# Substitutions in a nanobody against a DUF4304 domain-containing protein

The target was a DUF4304 domain-containing protein from Flavobacteriales.

Target sequence: MKPNQYLFEKFKNLLNEEFSQEINKYEDGNHLTIADTGFWISVDDKELIIGFGLNHTHYNFDYDSMEDAIDTFFLLLTKKKKITDYSKGSRIFKTKVEIEVDNEELINLGTTATFPLKFWKKTELKTSYSNELLKTEKVTEQWKELINYAQHYV

Starting nanobody, numbered sequentially rather than by an antibody scheme: QVQLVESGGGLVQPGGSLRLSCAASGSISRFLRMGWYRQAPGEQRESVASMNSDGETKYADSVKGRFTISRDNAKNTVALQMNSLKPEDTAVYYCHAVKPKDFDLGSYWGQGTQVTVSS

Here is the predicted structure of the unmutated complex.
């Protein structure tokens, strides 16, 4: 089994266990959302994708780190998030997801951007927040297991 | 595994310049933030400048316009260009980095380099 499929199946099993009836499945189970949270994951033949709203990161493990994907998945689940959407002319062209740490300091976890079609217009910002979806303690063993898998994958 | 080593500190006259450098051993591509803190004797350690993984920078108000954080083309160092130095900038400067560690976020600190601004 390719690492993108393996990680997706592990993530899917965890999400089904913890959120059961709140999970929506699409594309024959290759795309999952947690209802009303913005959190989603997707897999195809080449890539694993982890997203929050419009923000998302593509992982092709021929080039990308499995540890980075695993850490991103669990940080999005376990940390309070600040989402900043940047728009011009009512069209969002950039979104940033930051996680909140103990002293209310923000750490950028991902930025998704496109070319702003109306680049001459003033940029407007909209901020929203999402609480942790799971406590870190509930997922420590699964997180550890997957990091160990990634570190021993050749 | 990850070690941060600062260099470039020293004694400089007011109005002078220094360039601090921080060499990271291990993978720098996985750091979510790198930056600089400073601590003067008897004071709390304070943030000076930081750079996120997407290149976004932040500066303390006291150093804006005088200090510039950058990443070296060698990709294993982060630097702080300090211009128009004042006696108030006298402190030990610490390299700092944040990445995922042990199912949370972890901090890595250098040992510090002394900067002294004195006539």
């Amino acid at each position: 089994m390719k690492p993108n499929q393996y990680l997706f199946e592990k993530f899917k099993n965890l999400l089904n266990e913890e959120f059961s009836q709140e999970i929506n499945k699409y594309e024959d189970g290759n795309h999952l959302t947690i209802a009303d949270t913005g959190f989603w994951i997707s897999v195809d033949d080449k890539e694993l994708i982890i997203g929050f709203g419009l923000n998302h990161t593509h992982y092709n493990f021929d080039y990308d780190s499995m540890e980075d994907a695993i850490d991103t998945f669990f940080l999005l689940l376990t940390k309070k998030k600040k989402i900043t959407d940047y728009s011009k002319g009512s069209r969002i062209f950039k979104t940033k997801v930051e996680i909140e740490v103990d002293n209310e300091e923000l750490i950028n976890l991902g930025t998704t951007a496109t070319f702003p079609l109306k680049f001459w217009k003033k940029t407007e910002l909209k901020t929203s927040y999402s609480n942790e979806l799971l406590k870190t303690e509930k997922v420590t063993e699964q997180w550890k297991e997957l990091i160990n898998y990634a570190q021993h994958y050749v | 595994q990850v070690q941060l080593v600062e260099s470039g500190g020293g004694l400089v006259q007011p109005g002078g310049s220094l360039r601090l450098s921080c060499a990271a051993s291990g993978s720098i591509s996985r750091f979510l933030r790198m930056g600089w803190y400073r601590q003067a004797p008897g004071e709390q350690r304070e943030s000076v400048a930081s750079m996120n993984s997407d290149g976004e920078t932040k500066y303390a108000d006291s150093v804006k316009g005088r200090f510039t954080i950058s990443r070296d083309n060698a990709k294993n160092t982060v630097a702080l260009q300090m211009n128009s130095l004042k006696p108030e900038d006298t402190a030990v400067y610490y390299c700092h980095a944040v990445k995922p560690k042990d199912f949370d976020l972890g901090s890595y600190w250098g040992q510090g380099t002394q900067v002294t601004v004195s006539s």

All structures and effects on binding described here were computed predictions, not laboratory measurements.

## Mutant 1: Leu32Asn, Asn52Glu and Asp102His

In the starting binder, Leu32 in CDR1 lay against target Ile107, Asn52 in CDR2 touched target Asn108, and Asp102 in CDR3 had no consistent partner. The variant combining Leu32Asn, Asn52Glu and Asp102His was predicted to be a stronger binder and became the best design so far.

The pose shifted. Asn32 and Glu52 retained the earlier contacts, Asn32 added a hydrogen bond to the backbone of target Asn108, and His102 met target Trp143 and Lys144. Binder Lys99 also gained a salt bridge to target Asp68. These additions probably helped, but no single substitution could be credited.

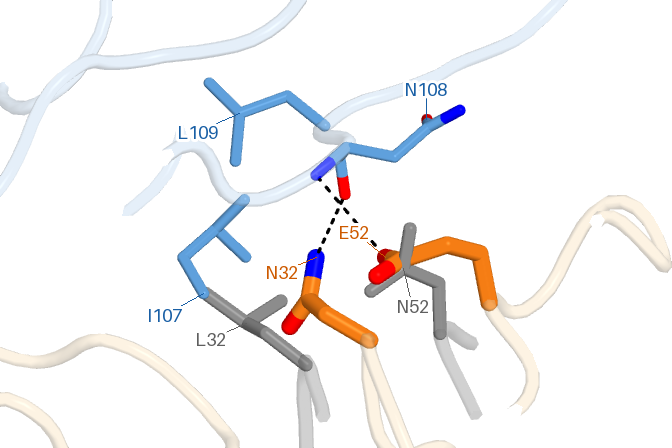
Leu32Asn and Asn52Glu, with old side chains in gray, new ones in orange, and target Ile107, Asn108 and Leu109 in blue. Throughout, dashed lines are the polar contacts of just the one model drawn; the discussion ignores those that don't recur across predictions.

## Mutant 2: Leu105Met

Binder Leu105 in CDR3 rested on target Val101 and Ile107. The binder bearing Leu105Met was predicted to engage the target about as tightly as the best design so far, and leucine stayed. Methionine touched target Val101 and Asp102, apparently an even trade for another nonpolar side chain of similar size.

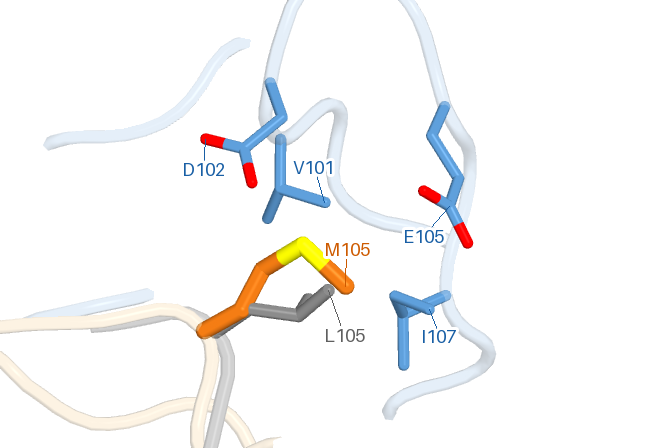
Leu105Met beside target Val101, Asp102, Glu105 and Ile107.

## Mutant 3: Glu52Asn

Binder Glu52 lay against target Asn108. With the reversion Glu52Asn in place, predicted binding was far weaker than for the best design so far, so glutamate stayed. No reliable pose emerged. Glutamate thus appeared important alongside binder Asn32 and His102, although its contact did not explain why.

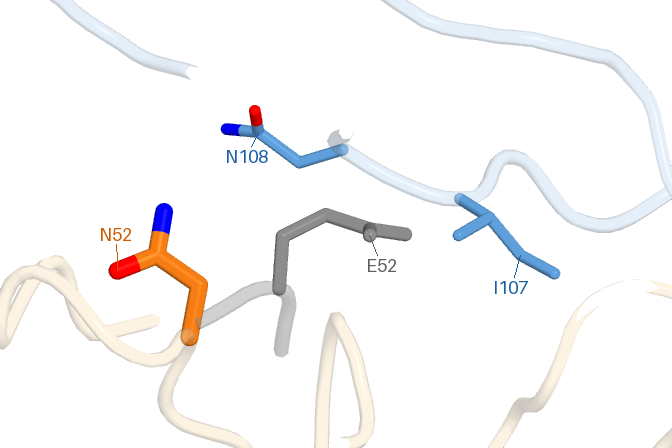
Glu52Asn beside target Ile107 and Asn108.

## Mutant 4: Asn32Leu, Glu52Asn and His102Arg

Binder Asn32 contacted target Ile107 and Asn108, Glu52 touched target Asn108, and His102 met target Trp143 and Lys144. Swapped into the best design so far, Asn32Leu, Glu52Asn and His102Arg greatly impaired predicted binding and were dropped. The binder could not be placed with confidence. Because Glu52Asn alone had been very damaging, the effects of the other two substitutions remained unknown.

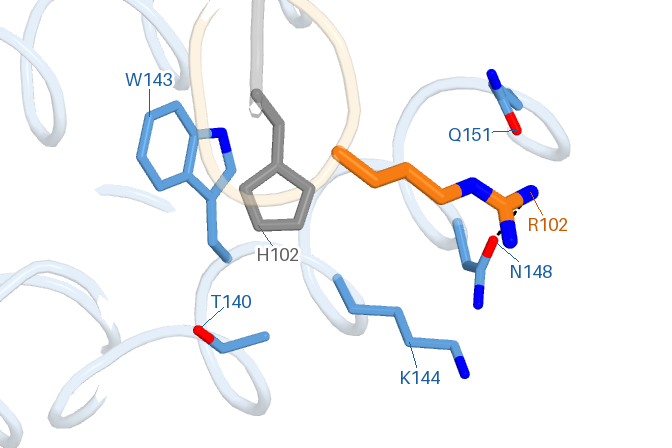
His102Arg near target Thr140, Trp143 and Lys144.

## Mutant 5: Arg33Val

Binder Arg33 in CDR1 formed a salt bridge with target Glu105 and a hydrogen bond to the backbone of target Leu106. With Arg33Val engineered in, the binder was expected to be a far looser partner, and arginine stayed.

Valine, short and nonpolar, could make neither interaction, which probably explained the loss. Binder Glu52 gained a salt bridge to target Lys96 and a hydrogen bond to target Asn108, but also approached the like-charged target Glu98.

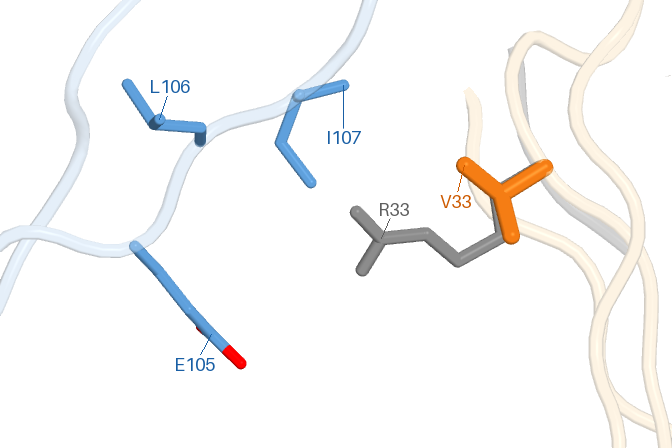
Arg33Val beside target Glu105, Leu106 and Ile107.

## Mutant 6: Arg33Lys

Arg33Lys put a different positive side chain where arginine had held target Glu105 and Leu106. This variant was predicted to be a weaker binder than the best design so far and was set aside. Lysine found no lasting contact, and binder Glu52 again neared target Glu98. Charge alone seemed insufficient, perhaps because lysine lacks the reach and broad hydrogen-bonding edge of arginine's guanidinium group.

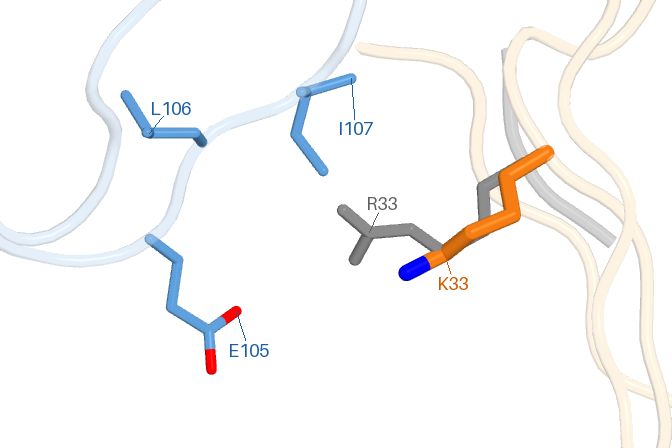
Arg33Lys beside target Glu105, Leu106 and Ile107.

## Mutant 7: Arg33Asn

Arg33Asn offered a neutral amide to the arginine's partners, target Glu105 and Leu106. The binder bearing it was predicted to engage the target much less tightly, so arginine again stayed. The modelled pose was uncertain. Asparagine can donate hydrogen bonds, but it carries no charge and was probably too short to reach.

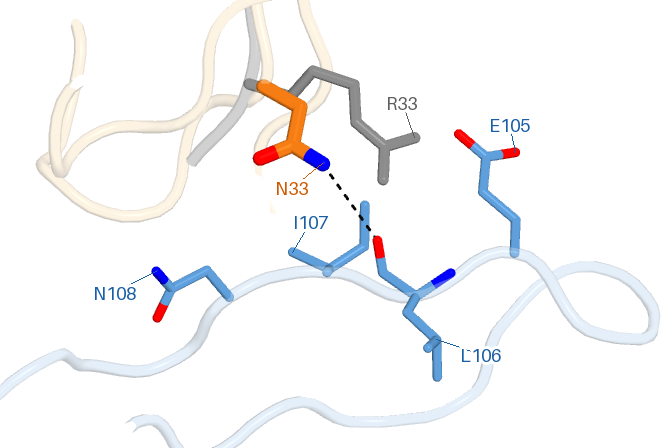
Arg33Asn beside target Glu105, Leu106, Ile107 and Asn108.

## Mutant 8: Asp54Tyr

Binder Asp54 in CDR2 sat against target Thr111 and hydrogen-bonded to both it and target Asn108. With Asp54Tyr in place, computed binding was far weaker, and aspartate was retained. The prediction gave no dependable arrangement of the two proteins. A bulky aromatic ring may have been unable to reproduce the close hydrogen bonds of a small carboxylate.

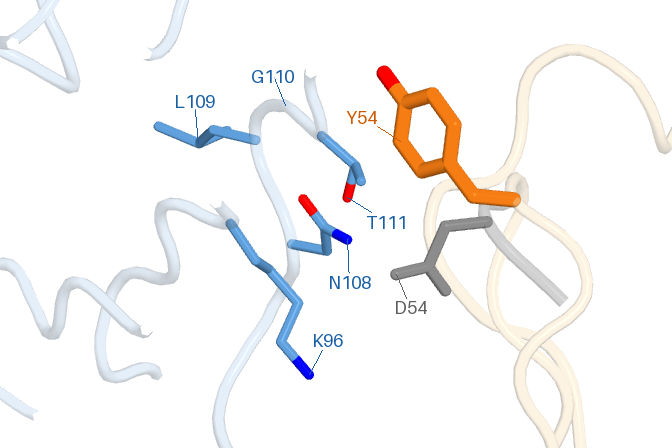
Asp54Tyr near target Lys96, Asn108 and Thr111.

## Mutant 9: Ser29Arg, Arg33Glu and His102Lys

Binder Ser29 in CDR1 grazed target Asp68, Arg33 held target Glu105 and Leu106, and His102 lay against target Trp143 and Lys144. Introduced together, Ser29Arg, Arg33Glu and His102Lys severely impaired predicted binding and were discarded. No trustworthy pose resulted. Reversing the charge opposite target Glu105 was a plausible cause, given the other results at position 33, but the three effects could not be separated.

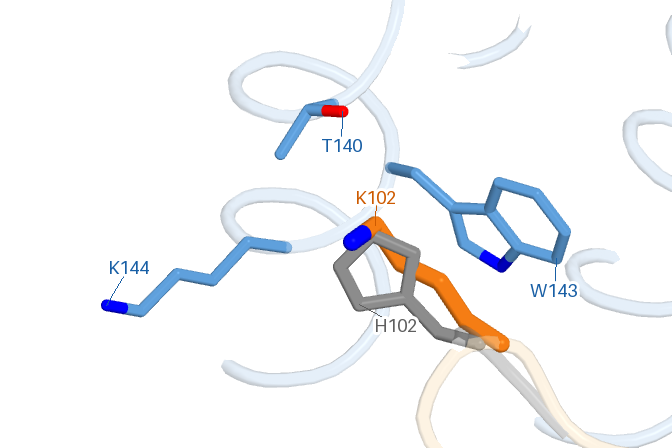
His102Lys near target Thr140, Trp143 and Lys144.

## Mutant 10: Ser29Leu

Binder Ser29 made only glancing contact with target Asp68. With Ser29Leu engineered in, the binder was expected to be an essentially unchanged partner, and serine stayed. Leucine had no stable contact, and binder Phe103 lost touch with target Thr140. Position 29 seemed to contribute little in this design.

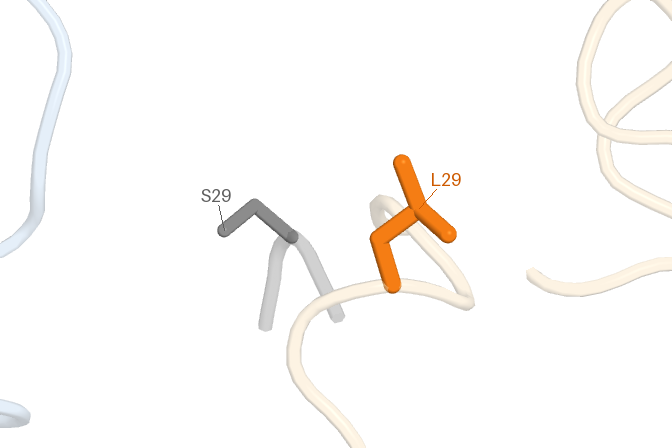
Ser29Leu, with the old binder laid onto the new pose and no target residue close enough to draw.

## Mutant 11: Phe103Leu

Binder Phe103 in CDR3 rested against target Thr140 and Lys144. The Phe103Leu variant was predicted to bind about as well as the best design so far, which kept its phenylalanine. Leucine only brushed target Thr136, Thr140 and Lys144, suggesting that the ring's closer packing had added little.

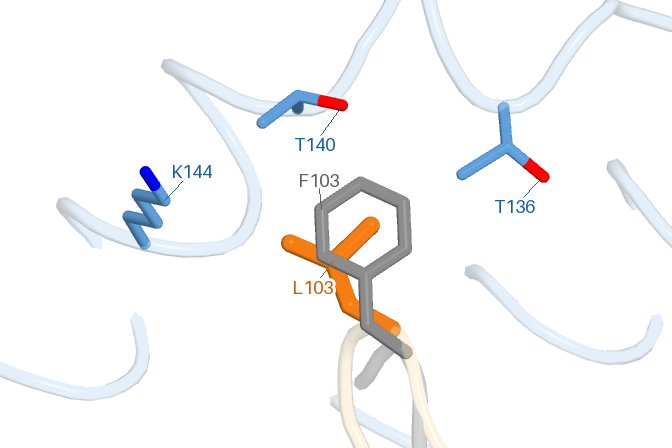
Phe103Leu near target Thr136, Thr140 and Lys144.

## Mutant 12: Pro100Ala

Binder Pro100 in CDR3 lay against target Ile99 and Ile107. The binder bearing Pro100Ala was predicted to engage the target more tightly and became the best design so far.

Alanine only lightly touched target Asp71, Leu75, Ile99 and Ile107. In CDR1, however, Ile28 met target Ser65, Ser29 hydrogen-bonded to target Asp68, and Arg30 formed a salt bridge with target Asp64. In CDR3, His102 left target Lys144 and Phe103 left target Thr140. Removing the rigid proline ring may have let the loops settle more favorably overall.

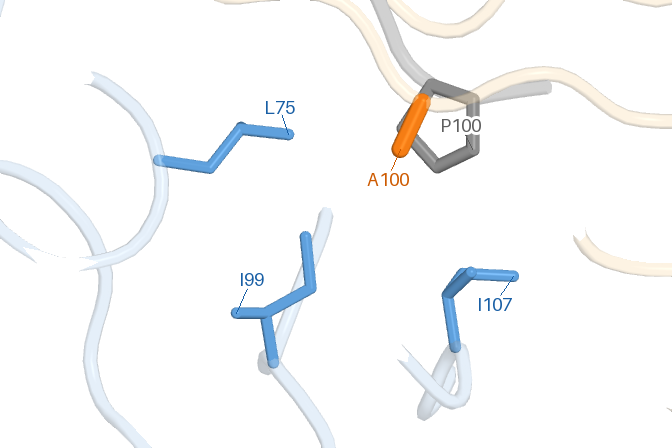
Pro100Ala beside target Leu75, Ile99 and Ile107.

## Mutant 13: Phe103Leu alongside Ala100

Binder Phe103 now leaned on target Trp143. With Phe103Leu in place, predicted binding was stronger than for the best design so far, and the substitution was carried forward.

Leucine fitted against both target Thr140 and Trp143, while binder Lys101 gained contact with target Asp71. The same substitution had been neutral alongside Pro100, so its benefit appeared to depend on how Ala100 let the loop sit.

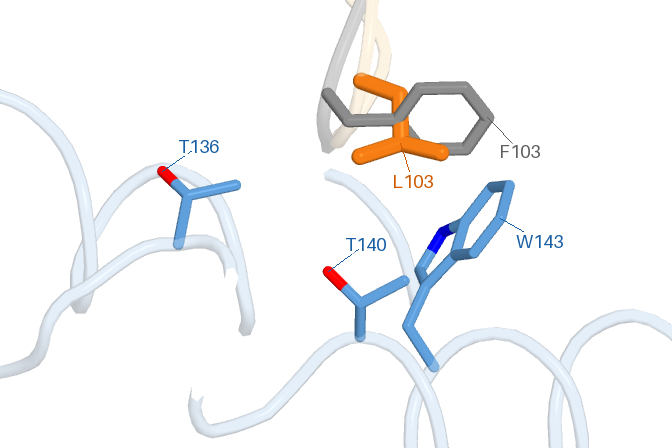
Phe103Leu near target Thr136, Thr140 and Trp143.

## Mutant 14: Ser29Glu

Binder Ser29 now hydrogen-bonded to target Asp68. Swapped into the best design so far, Ser29Glu sharply impaired predicted binding and was dropped. Glutamate pressed against target Asp68 without the hydrogen bond and also lay near target Glu67. Repulsion among these carboxylates was the likely cause, consistent with the earlier tolerance of uncharged leucine.

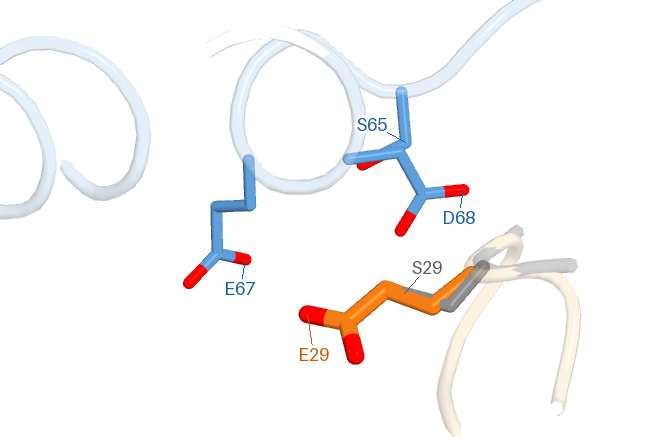
Ser29Glu beside target Ser65, Glu67 and Asp68.

## Mutant 15: Ser53Asp, Asp54Gly and Leu105Ile

Binder Ser53 in CDR2 skimmed target Asn108, Asp54 hydrogen-bonded to target Asn108 and Thr111, and Leu105 touched target Ile107. With Ser53Asp, Asp54Gly and Leu105Ile engineered in, the binder was expected to be a much looser partner, and none was kept.

The pose shifted, and neither Asp53 nor Gly54 held a contact. Ile105 met target Lys79, Val101 and Trp143, but CDR1 lost its contact with target Ser65 and its hydrogen bonds to target Asp68. The lost hydrogen bonds in CDR1 and CDR2 probably outweighed the new CDR3 packing, though no single substitution could be blamed.

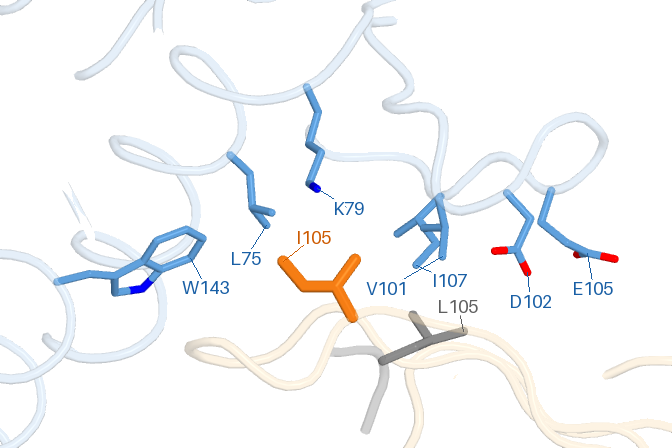
Leu105Ile near target Lys79, Val101, Ile107 and Trp143.

## The final design

Mutant 13 was the best overall, carrying Leu32Asn, Asn52Glu, Pro100Ala, Asp102His and Phe103Leu. It was predicted to bind far better than the starting nanobody, and its interface was modelled with confidence.

Final sequence: QVQLVESGGGLVQPGGSLRLSCAASGSISRFNRMGWYRQAPGEQRESVASMESDGETKYADSVKGRFTISRDNAKNTVALQMNSLKPEDTAVYYCHAVKAKHLDLGSYWGQGTQVTVSS

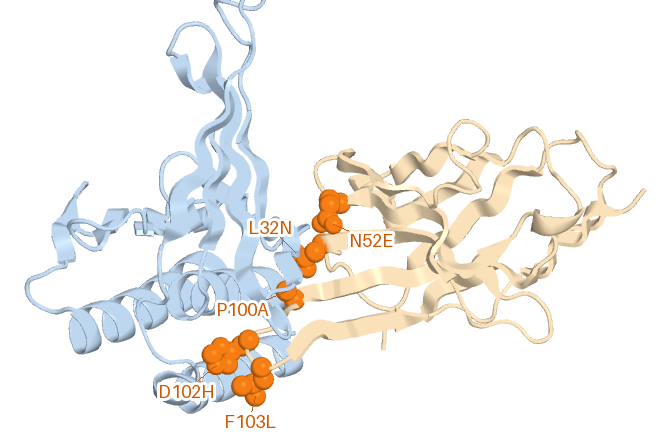
The whole final complex, with the target in pale blue, the binder in pale orange and side chains that differ from the start as orange spheres.

## What the predictions favored

Along the target strand around Ile107, the predictions favored precise polar contacts. Binder position 33 needed arginine to hold target Glu105 and the Leu106 backbone, position 52 preferred glutamate to asparagine beside target Asn108, and position 54 suited a compact aspartate bonded to target Asn108 and Thr111. Binder Asn32 and Leu105 covered target Ile107, while the untested Glu56 paired with target Lys96.

On the target helices, the favored CDR3 combined a small alanine at position 100 with a nonpolar leucine at 103, the latter against target Thr140 and Trp143. Binder His102, never tested alone, nestled among target Phe74, Thr136, Thr140 and Trp143. The acidic target Asp68 was met by binder Ser29, Lys99 and the Arg30 backbone.

The predictions argued against replacing binder Arg33 even with lysine, putting a bulky ring at position 54, or placing negative charge at position 29, beside target Glu67 and Asp68.